Substitutions in an antibody Fv against a xylan-binding domain protein

The target was a carbohydrate binding module xylan-binding domain-containing protein, possibly a single domain of it.

Target sequence: MPFAIVAFDDTQKSVTGTTETEIKYTRFANTVIKWTQMMIVATLWVSGGTGYLKIYIDSETSPRLQFSTTLTSETRFQDTFSIGDLSAGIHTVRVKLVNSGSYVTYNKLLEVYVR

Starting Fv, with heavy (HC) and light (LC) chains each numbered sequentially: VH: EVQLQQSGPELVKPGASVKMSCKASGYDITDDATHWVKQKPGQGLEWIGYIFAEFDLIKYNEKFKGKATLTSDKSSSTAYMELSSLTSEDSAVYYCAREDDFDYWGQGTLVTVSA VL: DIVMTQSPATLSVTPGDRVSLSCRASQSVSKYVHWYRQKSHESPRLLIKYATELESGIPSRFSGSGSGSDFTLSINSVEPEDVGVYYCQNIFSSSPTFGSGTKLEIK

None of these binders was made or tested, and all structures and binding effects are predictions.

The first mutant combined HC F55→Y and LC S93→A. HC F55 had packed against target F3 and M39, while LC S93 grazed target R64. Following these substitutions, the target was predicted to be bound far more weakly than by the running best, the starting design. No reliable pose emerged. A hydroxyl may suit that hydrophobic patch poorly, but the two effects could not be separated.

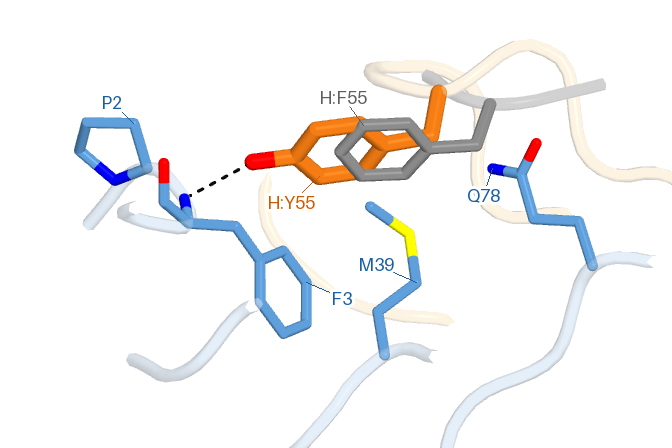
HC F55→Y near target F3 and M39, with the old side chain gray, the new one orange and target residues blue. Here and below, any dashes link polar atoms that lie close in one sampled model; the text goes by what most predictions agree on, which may be fewer bonds.

LC Y50→S replaced a tyrosine that hydrogen-bonded to target S82 and lay against G84 and D85. Versus the running best, this mutant was probably a much weaker binder. It had no dependable pose. Serine keeps a hydroxyl but presumably lacks the reach and surface to cover that loop.

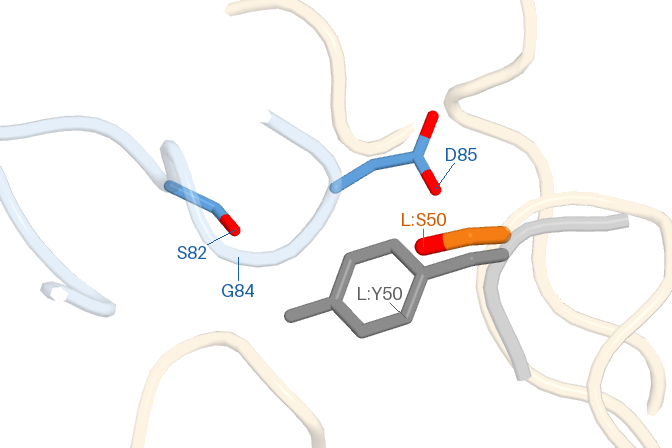
LC Y50→S, overlaid on the earlier pose, near target S82, G84 and D85.

HC Y50→N changed a residue that hydrogen-bonded to target D79. In this binder, the substitution sharply reduced predicted binding. The complex could not be modelled with confidence. Asparagine can donate a hydrogen bond too, but was probably too short to make this one.

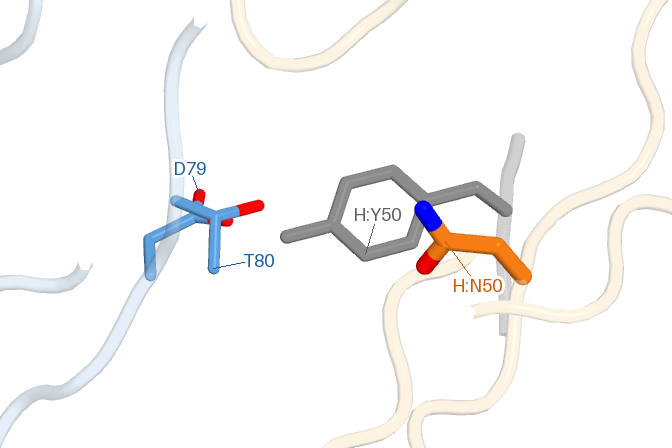
HC Y50→N near target D79 and T80.

HC E99→L came together with LC F92→K. The glutamate had hydrogen-bonded to target Q37, and the phenylalanine rested on target E60, S62, P63 and R64. Relative to the running best, the pair greatly weakened the computed association. No clear pose remained. Lost aromatic packing or a new positive charge beside R64 could explain this, though the leucine may also have contributed.

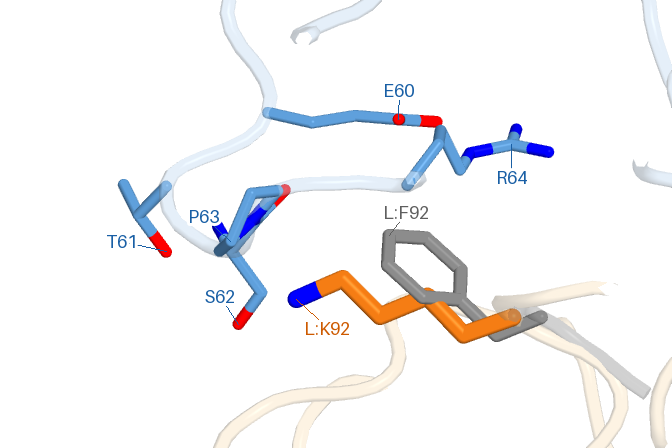
LC F92→K, overlaid on the earlier pose, near target E60, S62, P63 and R64.

LC Q27→R altered a glutamine lying against target S62. With arginine in the binder, predicted affinity fell steeply. The placement of the Fv became uncertain, and the modest original contact does not explain so large a loss.

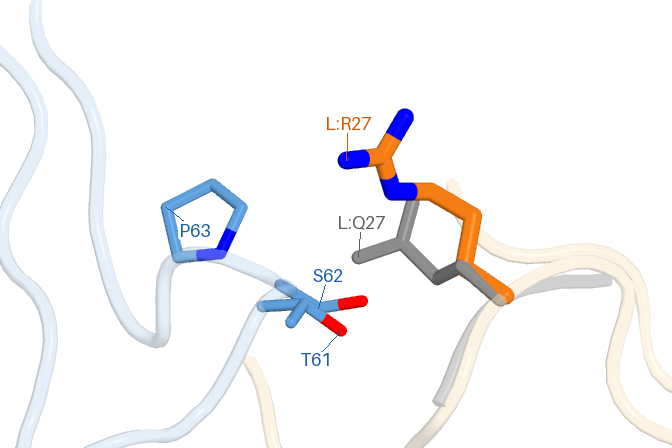
LC Q27→R near target T61, S62 and P63.

HC F52→Q was paired with LC S28→A. HC F52 had packed on target F3 and T80, and LC S28 made a backbone hydrogen bond to target S62. The pair was predicted to be strongly affinity-reducing, and gave no trustworthy pose. Since alanine retains the backbone, the missing aromatic ring was the likelier cause, although neither substitution was tried alone.

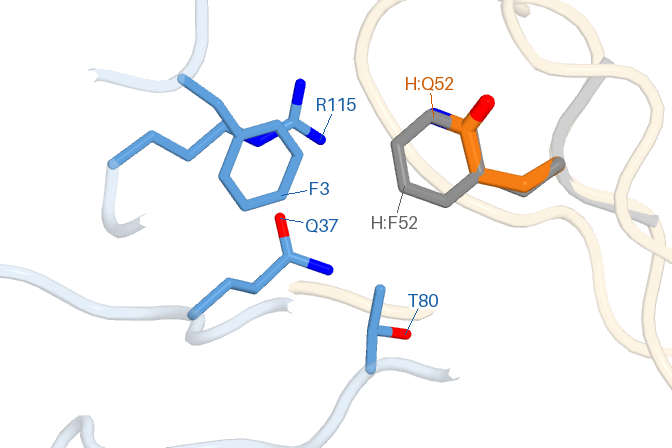
HC F52→Q, overlaid on the earlier pose, near target F3, Q37, T80 and R115.

HC D31→N and LC Y50→K changed, respectively, a residue with a backbone hydrogen bond to target R115 and the tyrosine covering target S82, G84 and D85. Following both substitutions, the target was expected to be bound much less well than by the running best. No pose was convincing. Lysine might have paired with D85, but as with serine, losing the ring may have mattered more. Removing a negative charge near R115 could have added to the cost.

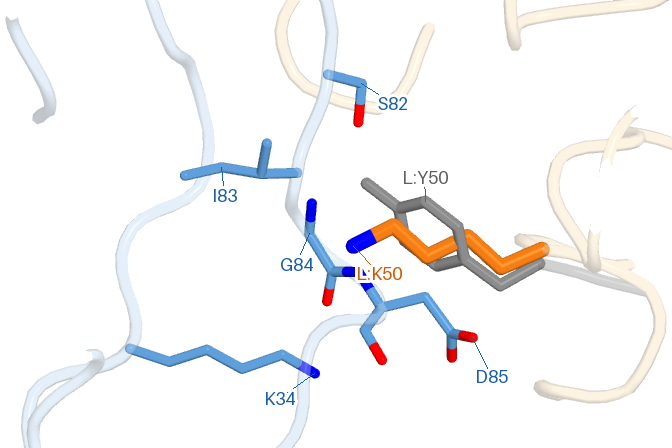
LC Y50→K, overlaid on the earlier pose, near target K34, S82, G84 and D85.

HC K59→S replaced the lysine that formed a salt bridge with target D79. Versus the running best, the mutant was predicted to be by far the weaker binder. It lacked a settled pose, plausibly because a short, neutral side chain cannot supply that charge pairing.

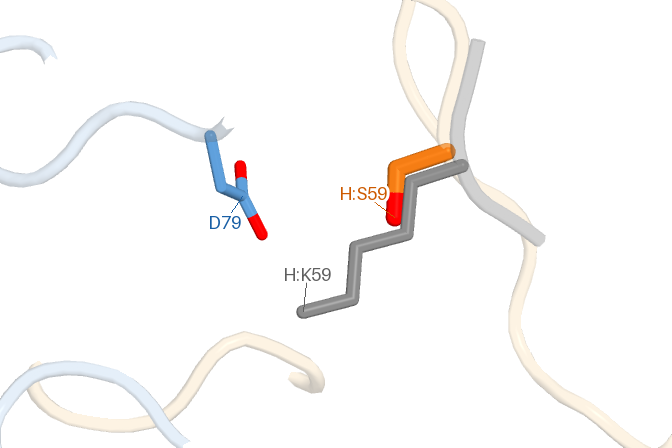
HC K59→S, overlaid on the earlier pose, near target D79.

LC S30→D changed a serine that only brushed target E60. In this binder, the substitution greatly reduced modelled binding. No reliable complex was found. Repulsion between neighboring carboxylates is a reasonable explanation, since charge acts even where direct contact is slight.

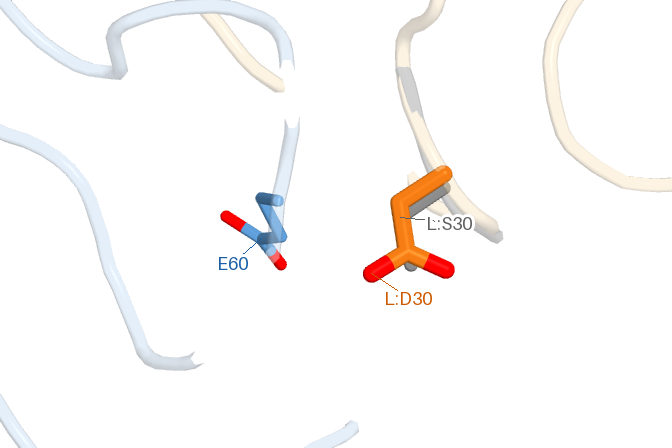
LC S30→D, overlaid on the earlier pose, near target E60.

HC K59→D was combined with LC Y32→M. The lysine had paired with target D79. The tyrosine had hydrogen-bonded to target R64 and the D85 backbone, and packed against R64, S82, I83 and D85. Relative to the running best, the predicted association was much weaker, with no firm pose. Turning a salt bridge into a meeting of like charges could account for this, so the effect of methionine remained unknown.

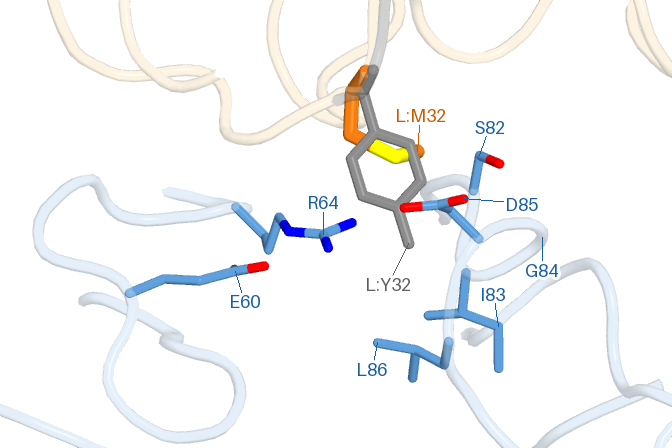
LC Y32→M, overlaid on the earlier pose, near target R64, S82, I83 and D85.

HC Y50→N returned alongside HC E99→P, replacing the hydrogen-bond partners of target D79 and Q37. With both in the binder, computed affinity dropped sharply, and the pose was unresolved. The asparagine had already done as much alone, so any strain from proline in CDR-H3 could not be judged.

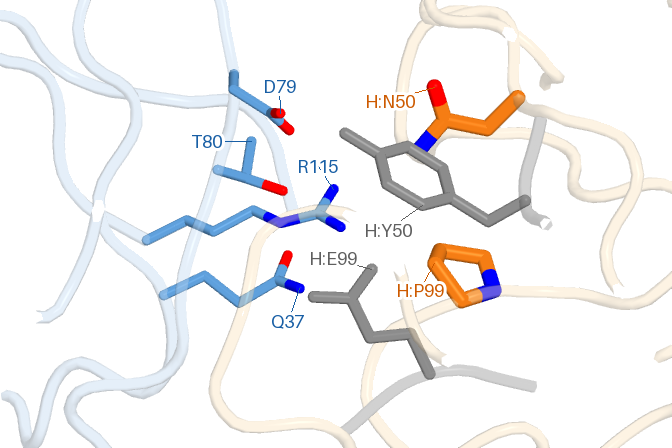
HC E99→P and HC Y50→N near target Q37, D79, T80 and R115.

LC Y32→K changed only the tyrosine lying between target R64 and D85. The prediction marked it as strongly affinity-reducing, without a dependable pose. Although D85 offered an opposite charge, the lysine may have been repelled by R64 or been costly to bury.

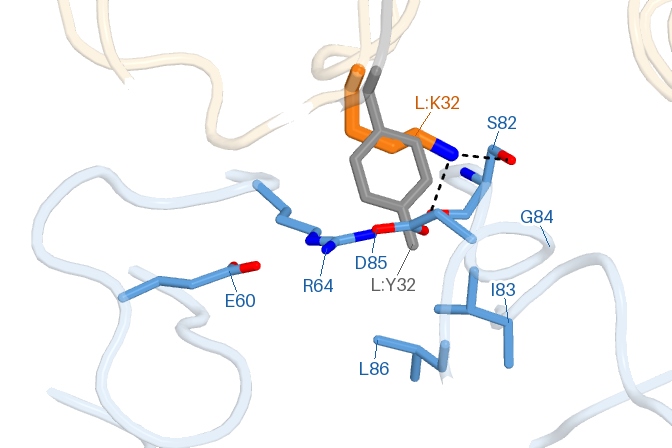
LC Y32→K near target E60, R64, S82 and D85.

HC D100→W changed a CDR-H3 residue with no steady target contact. Following this substitution, the target was predicted to be bound far better than by the running best, and the mutant took its place. The tryptophan packed against target Q37, T80 and S82, while the contact of HC F52 with T80 and the hydrogen bond from HC E99 to Q37 disappeared. The broad indole probably more than compensated by covering strand surface that aspartate had left unused.

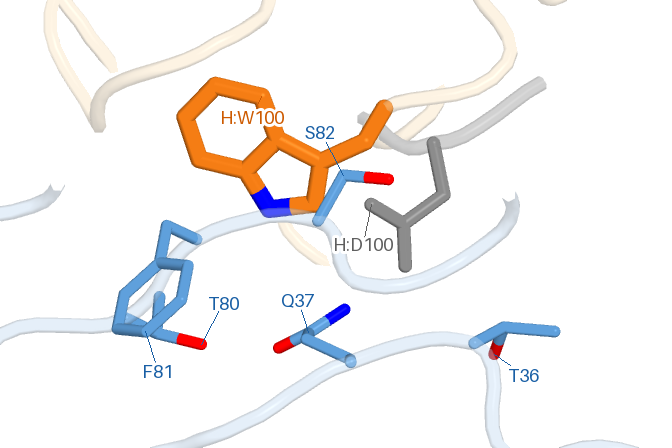
HC D100→W near target Q37, T80 and S82.

On this new background, HC Y50→N was joined by LC S28→Y. HC Y50 had hydrogen-bonded to target D79 and packed on T80, and LC S28 had its backbone bond to target S62. Versus the running best, the mutant was probably a far weaker binder. LC Y28 kept that bond and packed on E60 and S62, but HC N50 made no lasting contact. Elsewhere, some contacts formed, while HC W100 lost T80, HC F55 lost M39 and LC K31 lost D85. Given its earlier result alone, the asparagine was the likelier cause.

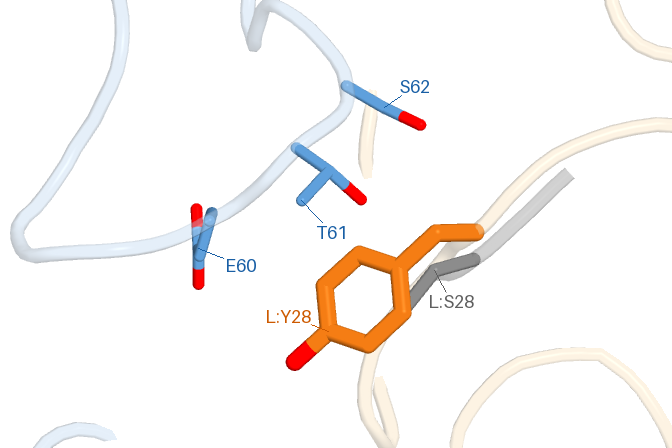
LC S28→Y near target E60, T61 and S62.

LC Y32→A removed the ring that contacted target R64, S82, I83 and D85. In this binder, the substitution left predicted binding about the same, and it was not kept. Of those residues, alanine touched only D85. The light chain also lost its hydrogen bonds to S62 and S82, but HC Y50 gained one to the T80 backbone, HC E99 regained Q37 and HC F52 regained T80. These heavy-chain gains may have offset the losses. The tyrosine was thus dispensable here, although lysine had been tried only without HC W100, which limits the comparison.

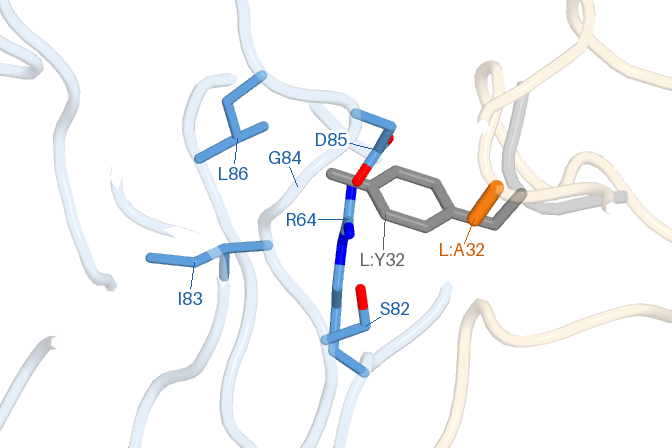
LC Y32→A near target R64, S82, I83 and D85.

LC I91→V and LC S93→T altered two CDR-L3 residues with marginal contacts, the first to target S82 and the second to R64 and F81. Relative to the running best, the pair strengthened the predicted association, and this mutant became the running best. LC V91 still only grazed S82, whereas LC T93 now packed against R64. The added methyl group may have improved the fit, but neither substitution was isolated.

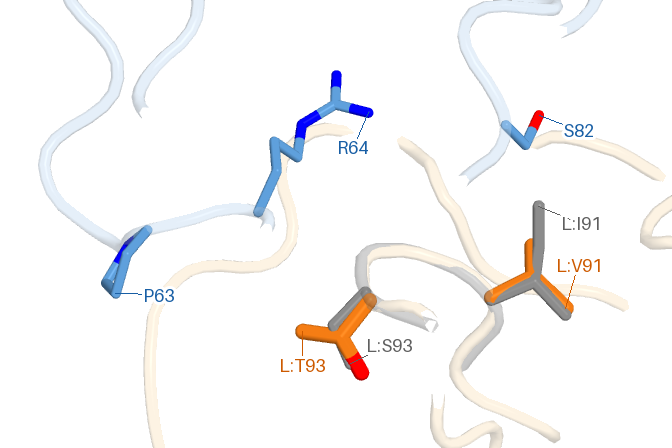
LC S93→T and LC I91→V near target P63, R64 and S82.

HC F55→V was combined with LC S94→L. The phenylalanine had packed on target F3 and M39, and the serine hydrogen-bonded to target D79. With these in the binder, expected affinity fell far below that of the running best. No credible pose was obtained. Valine offers less packing surface and leucine has no hydroxyl for D79, so either could have been responsible.

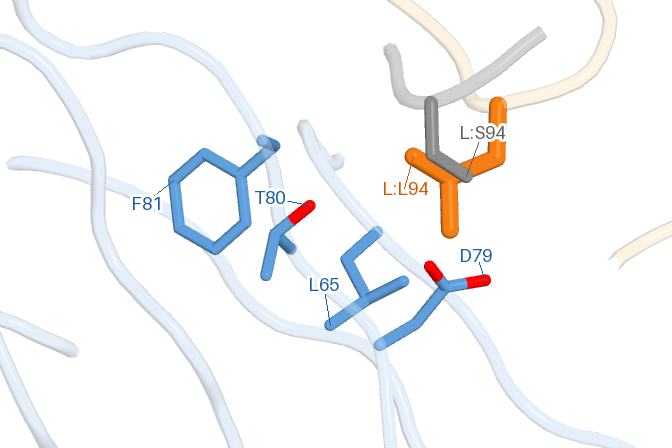
LC S94→L near target L65, D79, T80 and F81.

LC T93→S and LC S94→R replaced the residues that packed on target R64 and hydrogen-bonded to target D79. This pair was predicted to be strongly affinity-reducing, and its pose was uncertain. Serine had served at LC 93 in earlier designs, which casts more suspicion on the arginine. Despite a charge complementary to D79, it may have been too bulky.

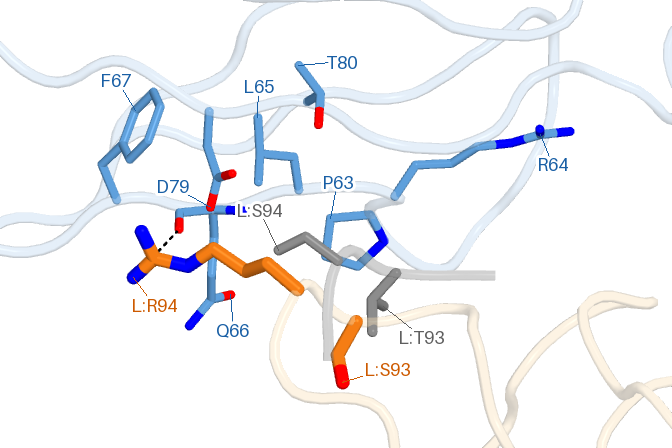
LC S94→R and LC T93→S near target R64, L65 and D79.

The best design overall carried HC D100→W, LC I91→V and LC S93→T. It had a confidently modelled interface and was predicted to bind far better than the starting Fv.

Final sequence: VH: EVQLQQSGPELVKPGASVKMSCKASGYDITDDATHWVKQKPGQGLEWIGYIFAEFDLIKYNEKFKGKATLTSDKSSSTAYMELSSLTSEDSAVYYCAREWDFDYWGQGTLVTVSA VL: DIVMTQSPATLSVTPGDRVSLSCRASQSVSKYVHWYRQKSHESPRLLIKYATELESGIPSRFSGSGSGSDFTLSINSVEPEDVGVYYCQNVFTSSPTFGSGTKLEIK

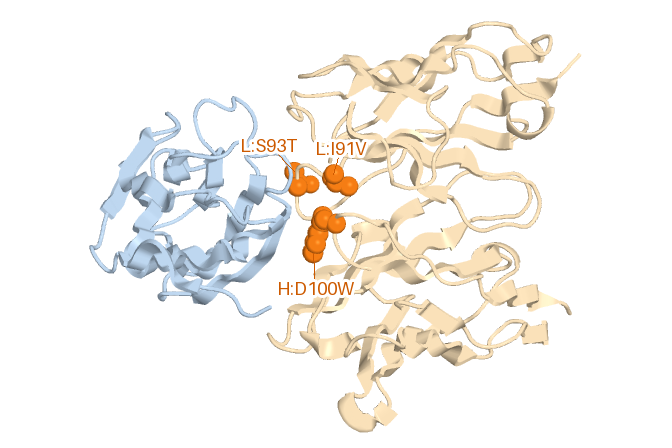
The final complex, with the target pale blue, the binder pale orange and side chains that differ from the start as orange spheres.

The predictions favored a large aromatic residue at HC 100, covering target Q37, T80 and S82. They favored surrounding target D79 with a tyrosine at HC 50, a positive lysine at HC 59 and, less certainly, a small hydroxyl at LC 94. LC Y50 suited the S82 to D85 stretch, while LC 32 accepted tyrosine or, with HC W100 present, alanine. Evidence from paired substitutions supported phenylalanines at HC 52 and HC 55 against target F3 and M39, and LC F92 and T93, together with V91, in the loop beside target R64. In the final model, HC D32 and E99 formed salt bridges with target R115.

The predictions disfavored shortening HC Y50, HC K59 or LC Y50, placing an acid at LC 30 near target E60, and introducing lysine at LC 32 or arginine at LC 27. The largest computed gain came from adding packing at a position that had made no steady contact.